The target is a cupin domain-containing protein: MNVFHQLESTPEKEIFGGWFGRMIHGENMTISYFRAKAGSILPRHSHPHEQISTVLEGELELTIGEETRICRLGDVAVIPSNVEHQARALTDVRVMDVFAPVREDYR

The starting antibody Fv, numbered sequentially along each chain, is: VH: EVQLQQSGPELVKPGASVKISCKTSGYIFTKYIMYWVKQSLGKSLEWIGGNLPALSGTTYKQFFKGKATLTVDKSSSTAYMELRSLTSEDSAVYYCARSGRQQLLVLAFWGQGTSVTVSS VL: DIVMTQSQKFMSTSVGDRVSVTCKSSQNIQNGLAWYQQKPGQSPKALIYSASKRFSGVPDHFTGSGSGTDFTLTISNVQSADLAEYFCQQAYDTPLTFGGGTKLEIK

Here is the predicted structure of the unmutated complex.
């Protein structure tokens, strides 16, 4: 297992229309670096993975359960396992997500 | 050449369950959302929910939580909807419908529909 | 939930006429509106997305317009094949919601 990685060497892939990610997997966690254009939406859904999201660039409207906030650089959100959430890019955005357990479906 | 082929009509007794399939071809299954829609006779279209295969995610309209179970089989590019504890109010035509590529909240391609009739 | 209202349940017209089907949302949905056509005995077919953009293969006599809360599907030079029910759908937020439909009859 390689323990050092370079993001620019990591293949970017389109997960859904408009959301492009680079993924690094450990044994128990996945980190994903997503980008999306203004107006992109990641529709409301839930999954078993706990998720921590932080905005690296731009403005992201993030809904978790029934609470909605506009998140910017330095804002961090915790999305518990199986809680419905949605993301809407208000500008071009870059977002870092941490998942546990590992996102085998992203491999 | 996107195709969504649904399983055939169902005539079932009250209290039974039914599982409708939606076999897909002509696109990469995991890159789109598969939605399900109910259309009762003389009524409008009602969104049930959907599978987000690339995110291992599901979503349901609140009313259908507990009534419908939405699953996918990625290896066969097939989506399923199971309806349980059927009553006459569940008699309807049910559609699978695939999202657009960038328009994830639009129902760009529709299956032919599956008629479910619950005998009373 | 976002309520979509099509106030006209039935419309009667003649071949060659111009008709407009209206749709109103209970809140601002920007351009997040789709139109569907359902001919008798058939499944719905997507016509319009983003309020005004036609899906591939949709004839250009179908025109979508509007933004915010008020939307219109205009059918120019109506053909006998346009006999159908027309539904709007907000594509802005989940749960996705449809208008009640407008049945177009050709006299």
């Amino acid at each position: 297992m390689n323990v050092f990685h370079q993001l620019e060497s990591t293949p970017e892939k389109e997960i859904f229309g408009g959301w492009f990610g680079r993924m690094i997997h450990g044994e128990n966690m996945t980190i994903s670096y997503f980008r999306a254009k203004a107006g992109s939406i990641l529709p409301r859904h839930s999954h078993p993975h706990e998720q921590i999201s932080t905005v690296l660039e731009g403005e992201l409207e993030l809904t978790i359960g029934e609470e909605t906030r506009i998140c910017r650089l330095g804002d961090v959100a915790v999305i518990p396992s199986n809680v419905e959430h949605q993301a809407r890019a208000l500008t071009d955005v870059r977002v870092m997500d941490v998942f546990a357990p590992v996102r085998e479906d992203y491999r | 050449e996107v195709q969504l082929q649904q399983s055939g009509p169902e005539l079932v007794k009250p209290g039974a369950s039914v599982k409708i399939s939606c076999k897909t071809s002509g696109y990469i299954f995991t890159k789109y959302i598969m939605y399900w829609v109910k259309q009762s006779l003389g009524k409008s279209l009602e969104w049930i929910g959907g599978n987000l295969p690339a995110l291992s995610g599901t979503t349901y309209k609140q009313f259908f939580k507990g009534k419908a179970t939405l699953t996918v089989d990625k290896s066969s590019s097939t989506a399923y909807m199971e309806l349980r504890s059927l009553t006459s109010e569940d008699s309807a035509v049910y559609y699978c419908a695939r999202s657009g590529r960038q328009q994830l909240l639009v129902l760009a391609f529709w299956g032919q529909g599956t008629s479910v009739t619950v005998s009373s | 939930d976002i309520v979509m209202t099509q106030s006209q349940k039935f419309m009667s017209t003649s071949v060659g006429d111009r008709v407009s089907v209206t749709c109103k949302s209970s809140q601002n949905i920007q351009n997040g509106l789709a139109w569907y056509q359902q001919k008798p005995g058939q499944s719905p077919k997507a016509l319009i997305y983003s309020a005004s953009k036609r899906f591939s293969g949709v004839p250009d006599h179908f025109t979508g317009s509007g933004s915010g809360t008020d939307f219109t599907l205009t059918i120019s030079n109506v053909q006998s094949a346009d006999l159908a029910e027309y539904f709007c759908q907000q594509a802005y937020d989940t749960p996705l919601t449809f208008g009640g439909g407008t049945k177009l009859e050709i006299k």

Every structure and effect described here is computed by a predictive model, not measured.

What is the pair heavy S56G and heavy Q102P likely to do to binding?

Prediction: Likely diminish it sharply. In the starting design, heavy S56 in CDR-H2 hydrogen-bonds to target D105, while heavy Q102 in CDR-H3 rests against target G17 and hydrogen-bonds to the backbone of target G18. With both mutations, the model cannot place the antibody reliably. Both polar side chains are gone, and proline may also distort CDR-H3, but this candidate cannot separate those effects. The starting design stays.

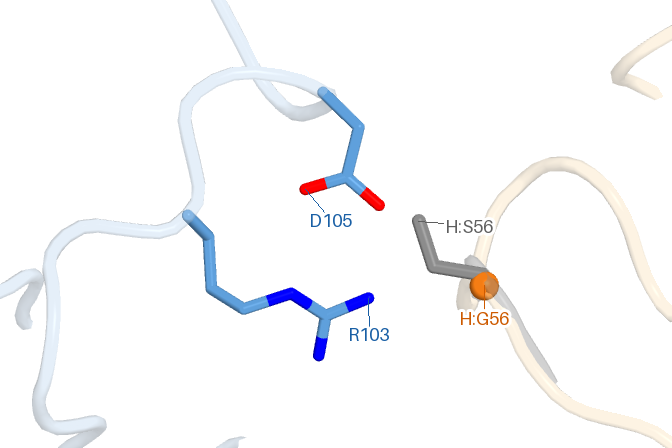
Heavy S56G near target R103 and D105, with the old side chain in gray, the new one in orange and target residues in blue. Throughout, dashed lines are the polar contacts of just the one model drawn; the text counts only contacts that most of the models share.

Should heavy S56G alone go into the affinity-maturation round?

Prediction: No; it seems to undermine binding. Glycine still hydrogen-bonds to target D105 through its backbone, but it lacks serine's hydroxyl, a natural partner for a carboxylate. That loss, or a floppier loop, may be the cost in this setting. The drop is smaller than for the pair, which suggests that heavy Q102P adds damage of its own. Neither is kept.

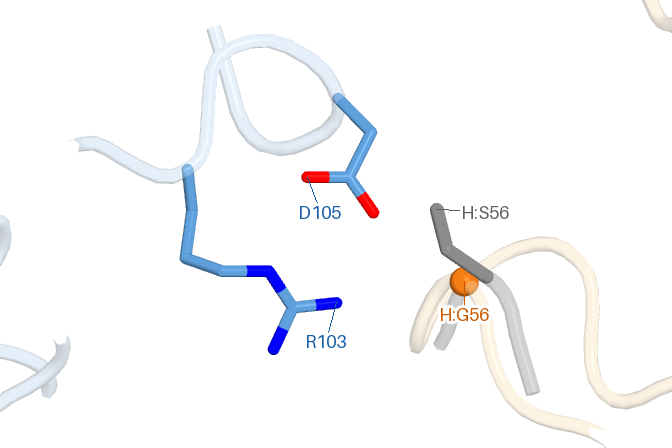
Heavy S56G on its own, beside target R103 and D105.

Does heavy P53K make the antibody–target association less stable?

Prediction: Yes, the modelled association becomes far less stable. Heavy P53 only grazes target F16, but its CDR-H2 neighbours, heavy L52 and A54, both press against that ring. The lysine variant has no trustworthy bound arrangement to inspect. A long, charged side chain is plausibly a poor fit beside such a hydrophobic patch, and the mutation is dropped.

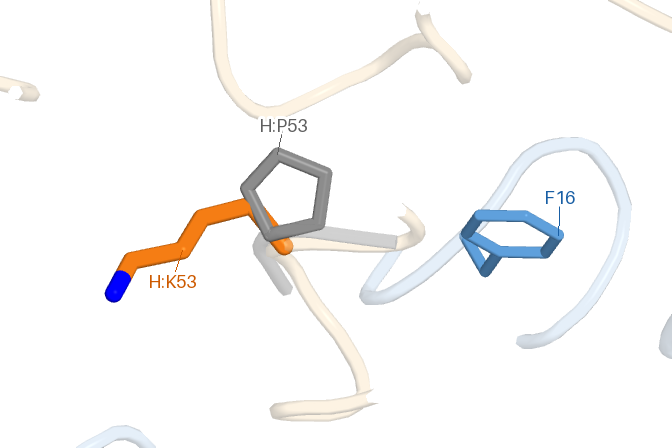
Heavy P53K next to target F16.

Does the heavy T58S variant still hold onto the target as well as before?

Prediction: Yes, it is expected to hold about as well. This CDR-H2 residue meets target S46 through a hydrogen bond between the two backbones, and serine preserves it. A bond made by main-chain atoms probably has little use for threonine's extra methyl group. With nothing gained, threonine stays.

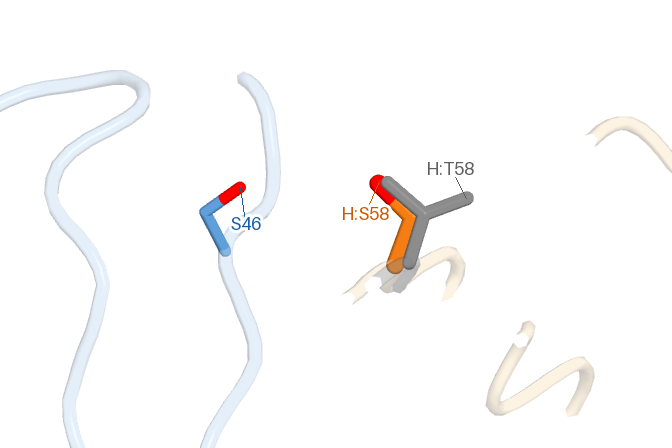
Heavy T58S alongside target S46.

What's heavy Q103E likely to do to binding?

Prediction: Likely enhance it. Neither glutamine nor glutamate at this CDR-H3 position makes a lasting contact with the target. Elsewhere, heavy L55 picks up packing against target I15. The new negative charge might shift how the loops sit, but the contacts do not show how the benefit arises. Heavy Q103E is carried forward, and this candidate becomes the best design so far.

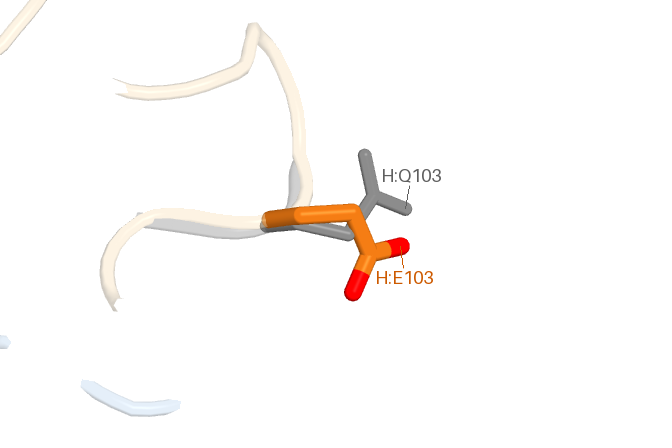
Heavy Q103E, with no target residue close enough to be drawn.

Should light Y92D go into the affinity-maturation round?

Prediction: No; it appears to weaken binding. Light Y92 in CDR-L3 lies against target R88 and also hydrogen-bonds to it through the backbone. Aspartate keeps the backbone bond but loses the packing, and it forms no salt bridge despite the opposite charges.

Other contacts disappear too: heavy Q102 with target G17, heavy L105 with target I41, and light D93 with target Q86. The aromatic ring may help seat this whole side of the antibody, and tyrosine is retained.

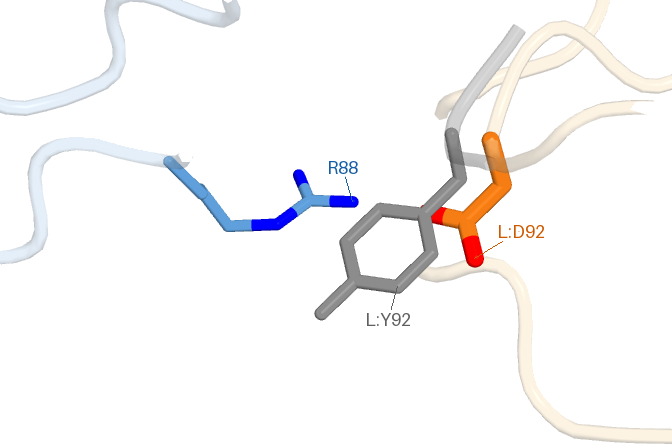
Light Y92D beside target R88.

Do heavy S56D and heavy G57N together make the association less stable?

Prediction: Yes, it is computed to be much less stable. In the best design so far, heavy S56 bonds to target D105, and heavy G57 brushes target H45 and S46. After this double CDR-H2 change, the model finds no convincing way to dock. Aspartate could repel target D105, and asparagine could crowd a turn that suits glycine. Either or both may be responsible, and both are discarded.

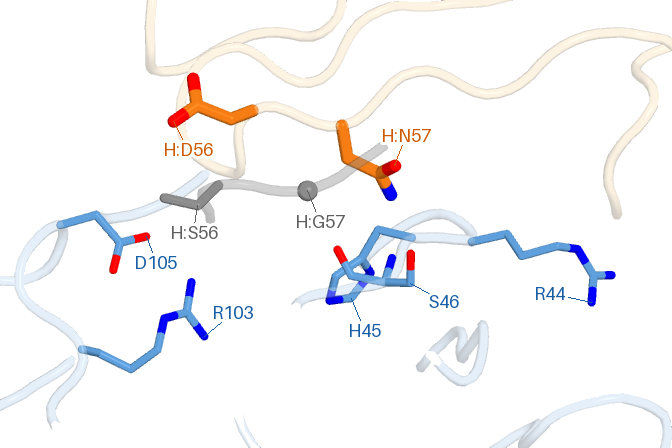
Heavy S56D and G57N among target R44, H45, S46, R103 and D105.

Does a variant with heavy P53I and heavy S56G still hold onto the target as well as before?

Prediction: Yes, about as well in the model. Isoleucine skims target F16 just as proline does. Glycine gives up the hydrogen bond to target D105, keeping only faint contact with it and with target S46, H47 and R103. Meanwhile, heavy L52 gains packing against target P43, and light D93 loses the salt bridge it makes with target R88 in the best design so far.

Heavy S56G is harmful alone in the starting design, so its cost seems to depend on context. Isoleucine may compensate, but heavy Q103E is now present too. The pair is not adopted.

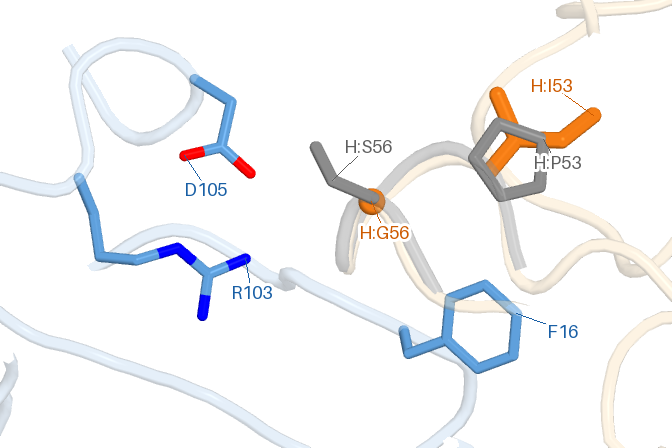
Heavy P53I and S56G with target F16, R103 and D105.

What's heavy L104S likely to do to binding?

Prediction: Likely diminish it greatly. Heavy L104 in CDR-H3 nestles against target F16 and P43. Serine still touches both and even adds a hydrogen bond to the backbone of target I41. Over in CDR-H2, however, heavy A54 loses its packing with target F16, as does heavy L55 with target I15.

Leucine's nonpolar bulk probably supports a hydrophobic cluster shared between the loops, and an extra hydrogen bond looks like a poor substitute. Leucine stays.

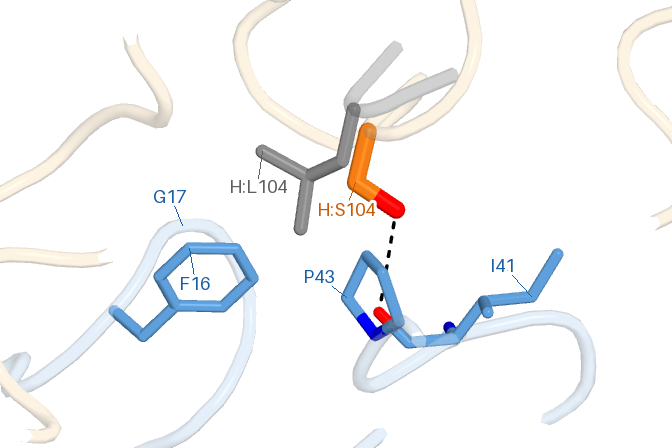
Heavy L104S amid target F16, G17, I41 and P43.

Should heavy L55I and light T94A go into the affinity-maturation round?

Prediction: Yes; together they seem to boost binding. In CDR-H2, isoleucine keeps leucine's contacts with target F16, L42, H45 and Y106, along with the backbone hydrogen bond to target R103, but no longer packs against target I15. In CDR-L3, alanine sits against target R44 as threonine does.

No new contact explains the gain, and this candidate alone cannot assign it to either mutation. Both join heavy Q103E in the best design so far.

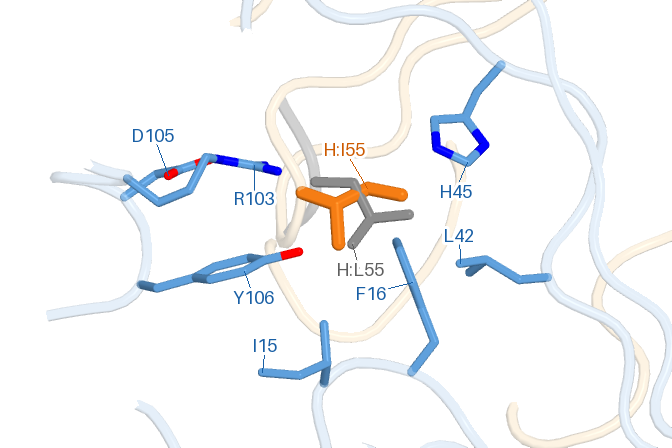
Heavy L55I surrounded by target I15, F16, L42, H45, R103 and Y106.

Does light D93N make the association less stable?

Prediction: No, modelled stability is about the same. Light D93 in CDR-L3 hydrogen-bonds to target Q86 and forms a salt bridge with target R88. Asparagine, similar in shape but neutral, hydrogen-bonds to both. A polar partner seems to be enough here, even without the charge. Aspartate remains in place.

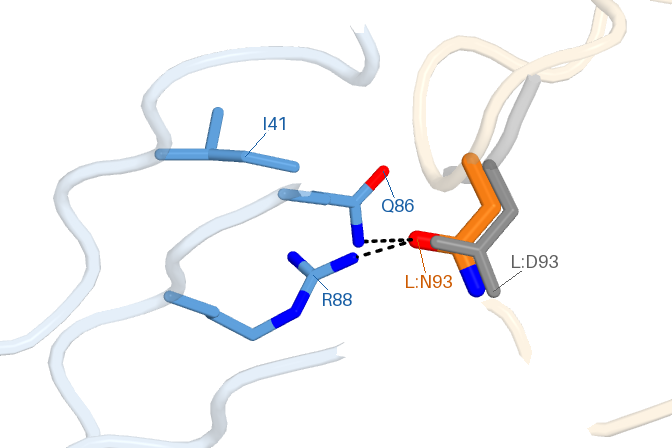
Light D93N near target I41, Q86 and R88.

Does the heavy R101G variant still hold onto the target as well as before?

Prediction: Yes, its expected grip is much the same. Glycine removes the salt bridge between this CDR-H3 arginine and target E14, leaving only a glancing contact with target G17. Heavy T58 gains a further backbone hydrogen bond to target S46. That might offset the loss, or the salt bridge may be worth little, as is common where water competes for the charges. The mutation is not carried forward.

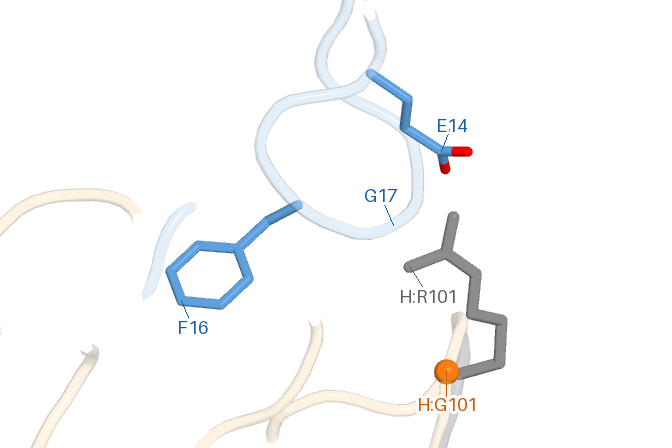
Heavy R101G with target E14, F16 and G17.

What's heavy T59H likely to do to binding?

Prediction: Likely diminish it. Heavy T59 in CDR-H2 hydrogen-bonds to the backbone of target R44. Histidine trades this for hydrogen bonds and packing with target R44 and E84, which sounds like an improvement, so the contacts do not readily explain the result. Perhaps threonine's short link to the target backbone positions the loop better than a bulky ring can. Threonine is kept.

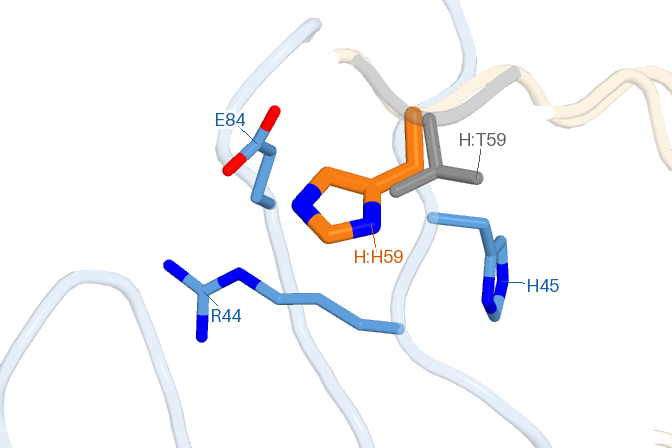
Heavy T59H beside target R44, H45 and E84.

Should the reversion heavy I55L go into the affinity-maturation round?

Prediction: Optional; binding seems unaffected. Leucine regains contact with target I15 and keeps the other contacts that isoleucine makes, so either hydrophobic shape appears to fit.

This candidate still carries light T94A, which points to that mutation as the likelier source of the earlier joint gain. Why alanine should do better against target R44 remains unclear. The best design so far keeps isoleucine.

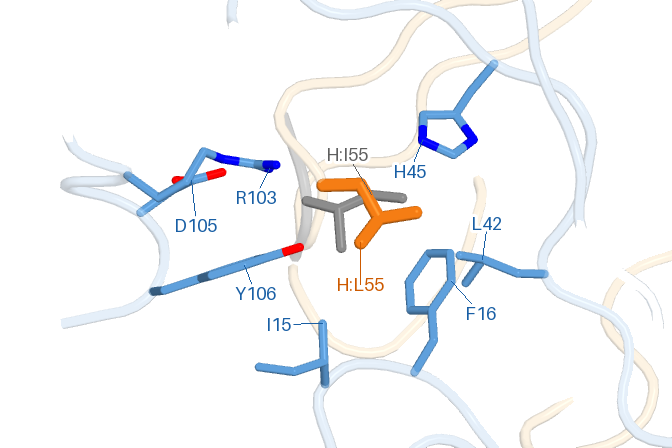
Heavy I55L among target I15, F16, L42, H45, R103 and Y106.

Do heavy S56N and light Q30K make the association less stable?

Prediction: No, computed stability hardly moves. At this stage, heavy S56 hydrogen-bonds to target D105 through both its backbone and its side chain. Asparagine keeps a side-chain bond and packs against the same residue, consistent with a neutral hydrogen-bond donor suiting this spot. Light position 30, in CDR-L1, makes no persistent target contact as either glutamine or lysine. Neither mutation is taken up.

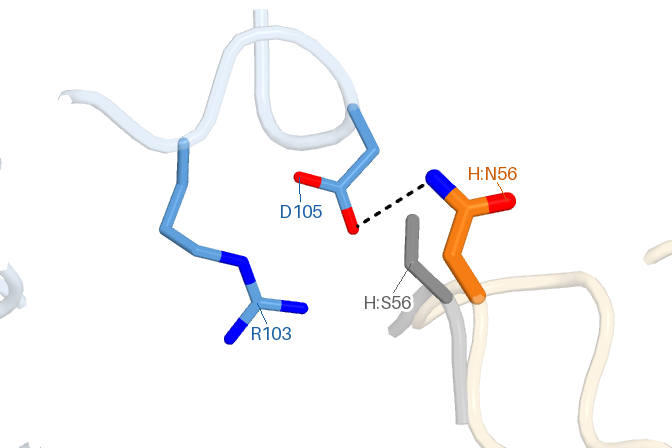
Heavy S56N next to target R103 and D105.

Does the variant with heavy P53I as its only new mutation hold onto the target as well as before?

Prediction: Yes, it is predicted to hold about equally well. Isoleucine, like proline, makes only marginal contact with target F16. Proline's ring therefore looks dispensable, and the trouble with lysine more likely comes from its charge or length. Isoleucine brings no clear benefit on its own, so proline stays.

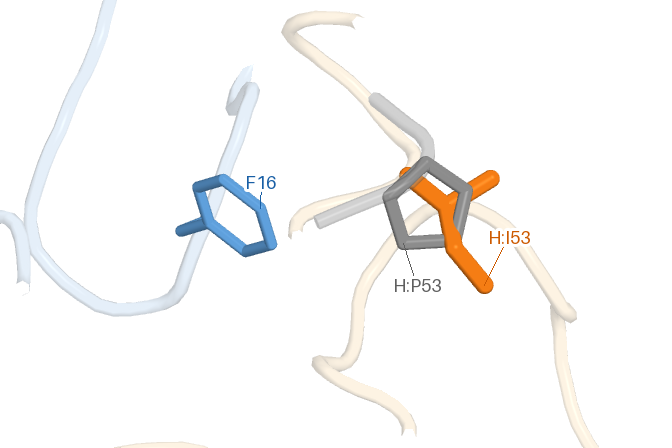
Heavy P53I beside target F16.

The best design overall carries heavy Q103E, heavy L55I and light T94A: VH: EVQLQQSGPELVKPGASVKISCKTSGYIFTKYIMYWVKQSLGKSLEWIGGNLPAISGTTYKQFFKGKATLTVDKSSSTAYMELRSLTSEDSAVYYCARSGRQELLVLAFWGQGTSVTVSS VL: DIVMTQSQKFMSTSVGDRVSVTCKSSQNIQNGLAWYQQKPGQSPKALIYSASKRFSGVPDHFTGSGSGTDFTLTISNVQSADLAEYFCQQAYDAPLTFGGGTKLEIK

Its predicted binding is far better than that of the starting design, although the modelled interface is only moderately confident. That interface also includes a salt bridge from the framework residue heavy K65 to target E84.

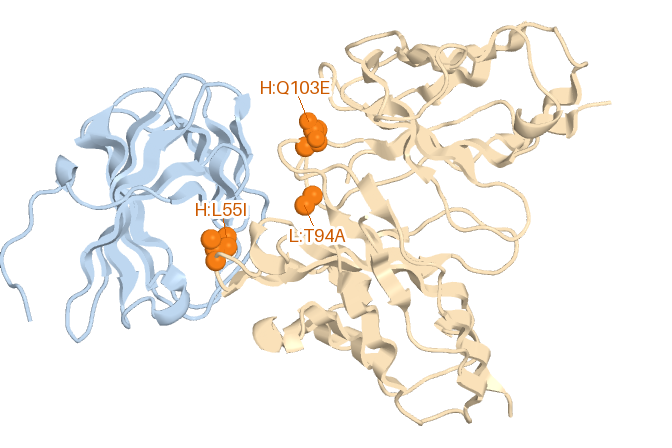
The whole final complex, with the target in pale blue, the antibody in pale orange and the side chains that differ from the start as orange spheres.

Against this target, the predictions favor a hydrophobic core around target F16 and P43, built from heavy I33, L52, A54, I55, L104 and L105. Heavy position 104 does much better with leucine than with a small polar residue. Heavy 55 accepts leucine or isoleucine, and heavy 53, at the edge, accepts proline or isoleucine.

Around that core, they favor a neutral hydrogen-bond donor at heavy 56 facing target D105, threonine at heavy 59 reaching the backbone of target R44, and tyrosine at light 92 against target R88. Glutamate at heavy 103 is preferred despite making no steady contact, and so, probably, is alanine at light 94. There is room for serine at heavy 58, and the charges at heavy 101 and light 93 each appear optional.

The predictions argue against lysine at heavy 53, histidine at heavy 59, serine at heavy 104 and aspartate at light 92. Glycine at heavy 56 is risky, especially alongside proline at heavy 102, and the combination of heavy S56D and G57N is best avoided. Across these candidates, preserving the packing of heavy L104 and light Y92 does more for predicted binding than adding polar contacts.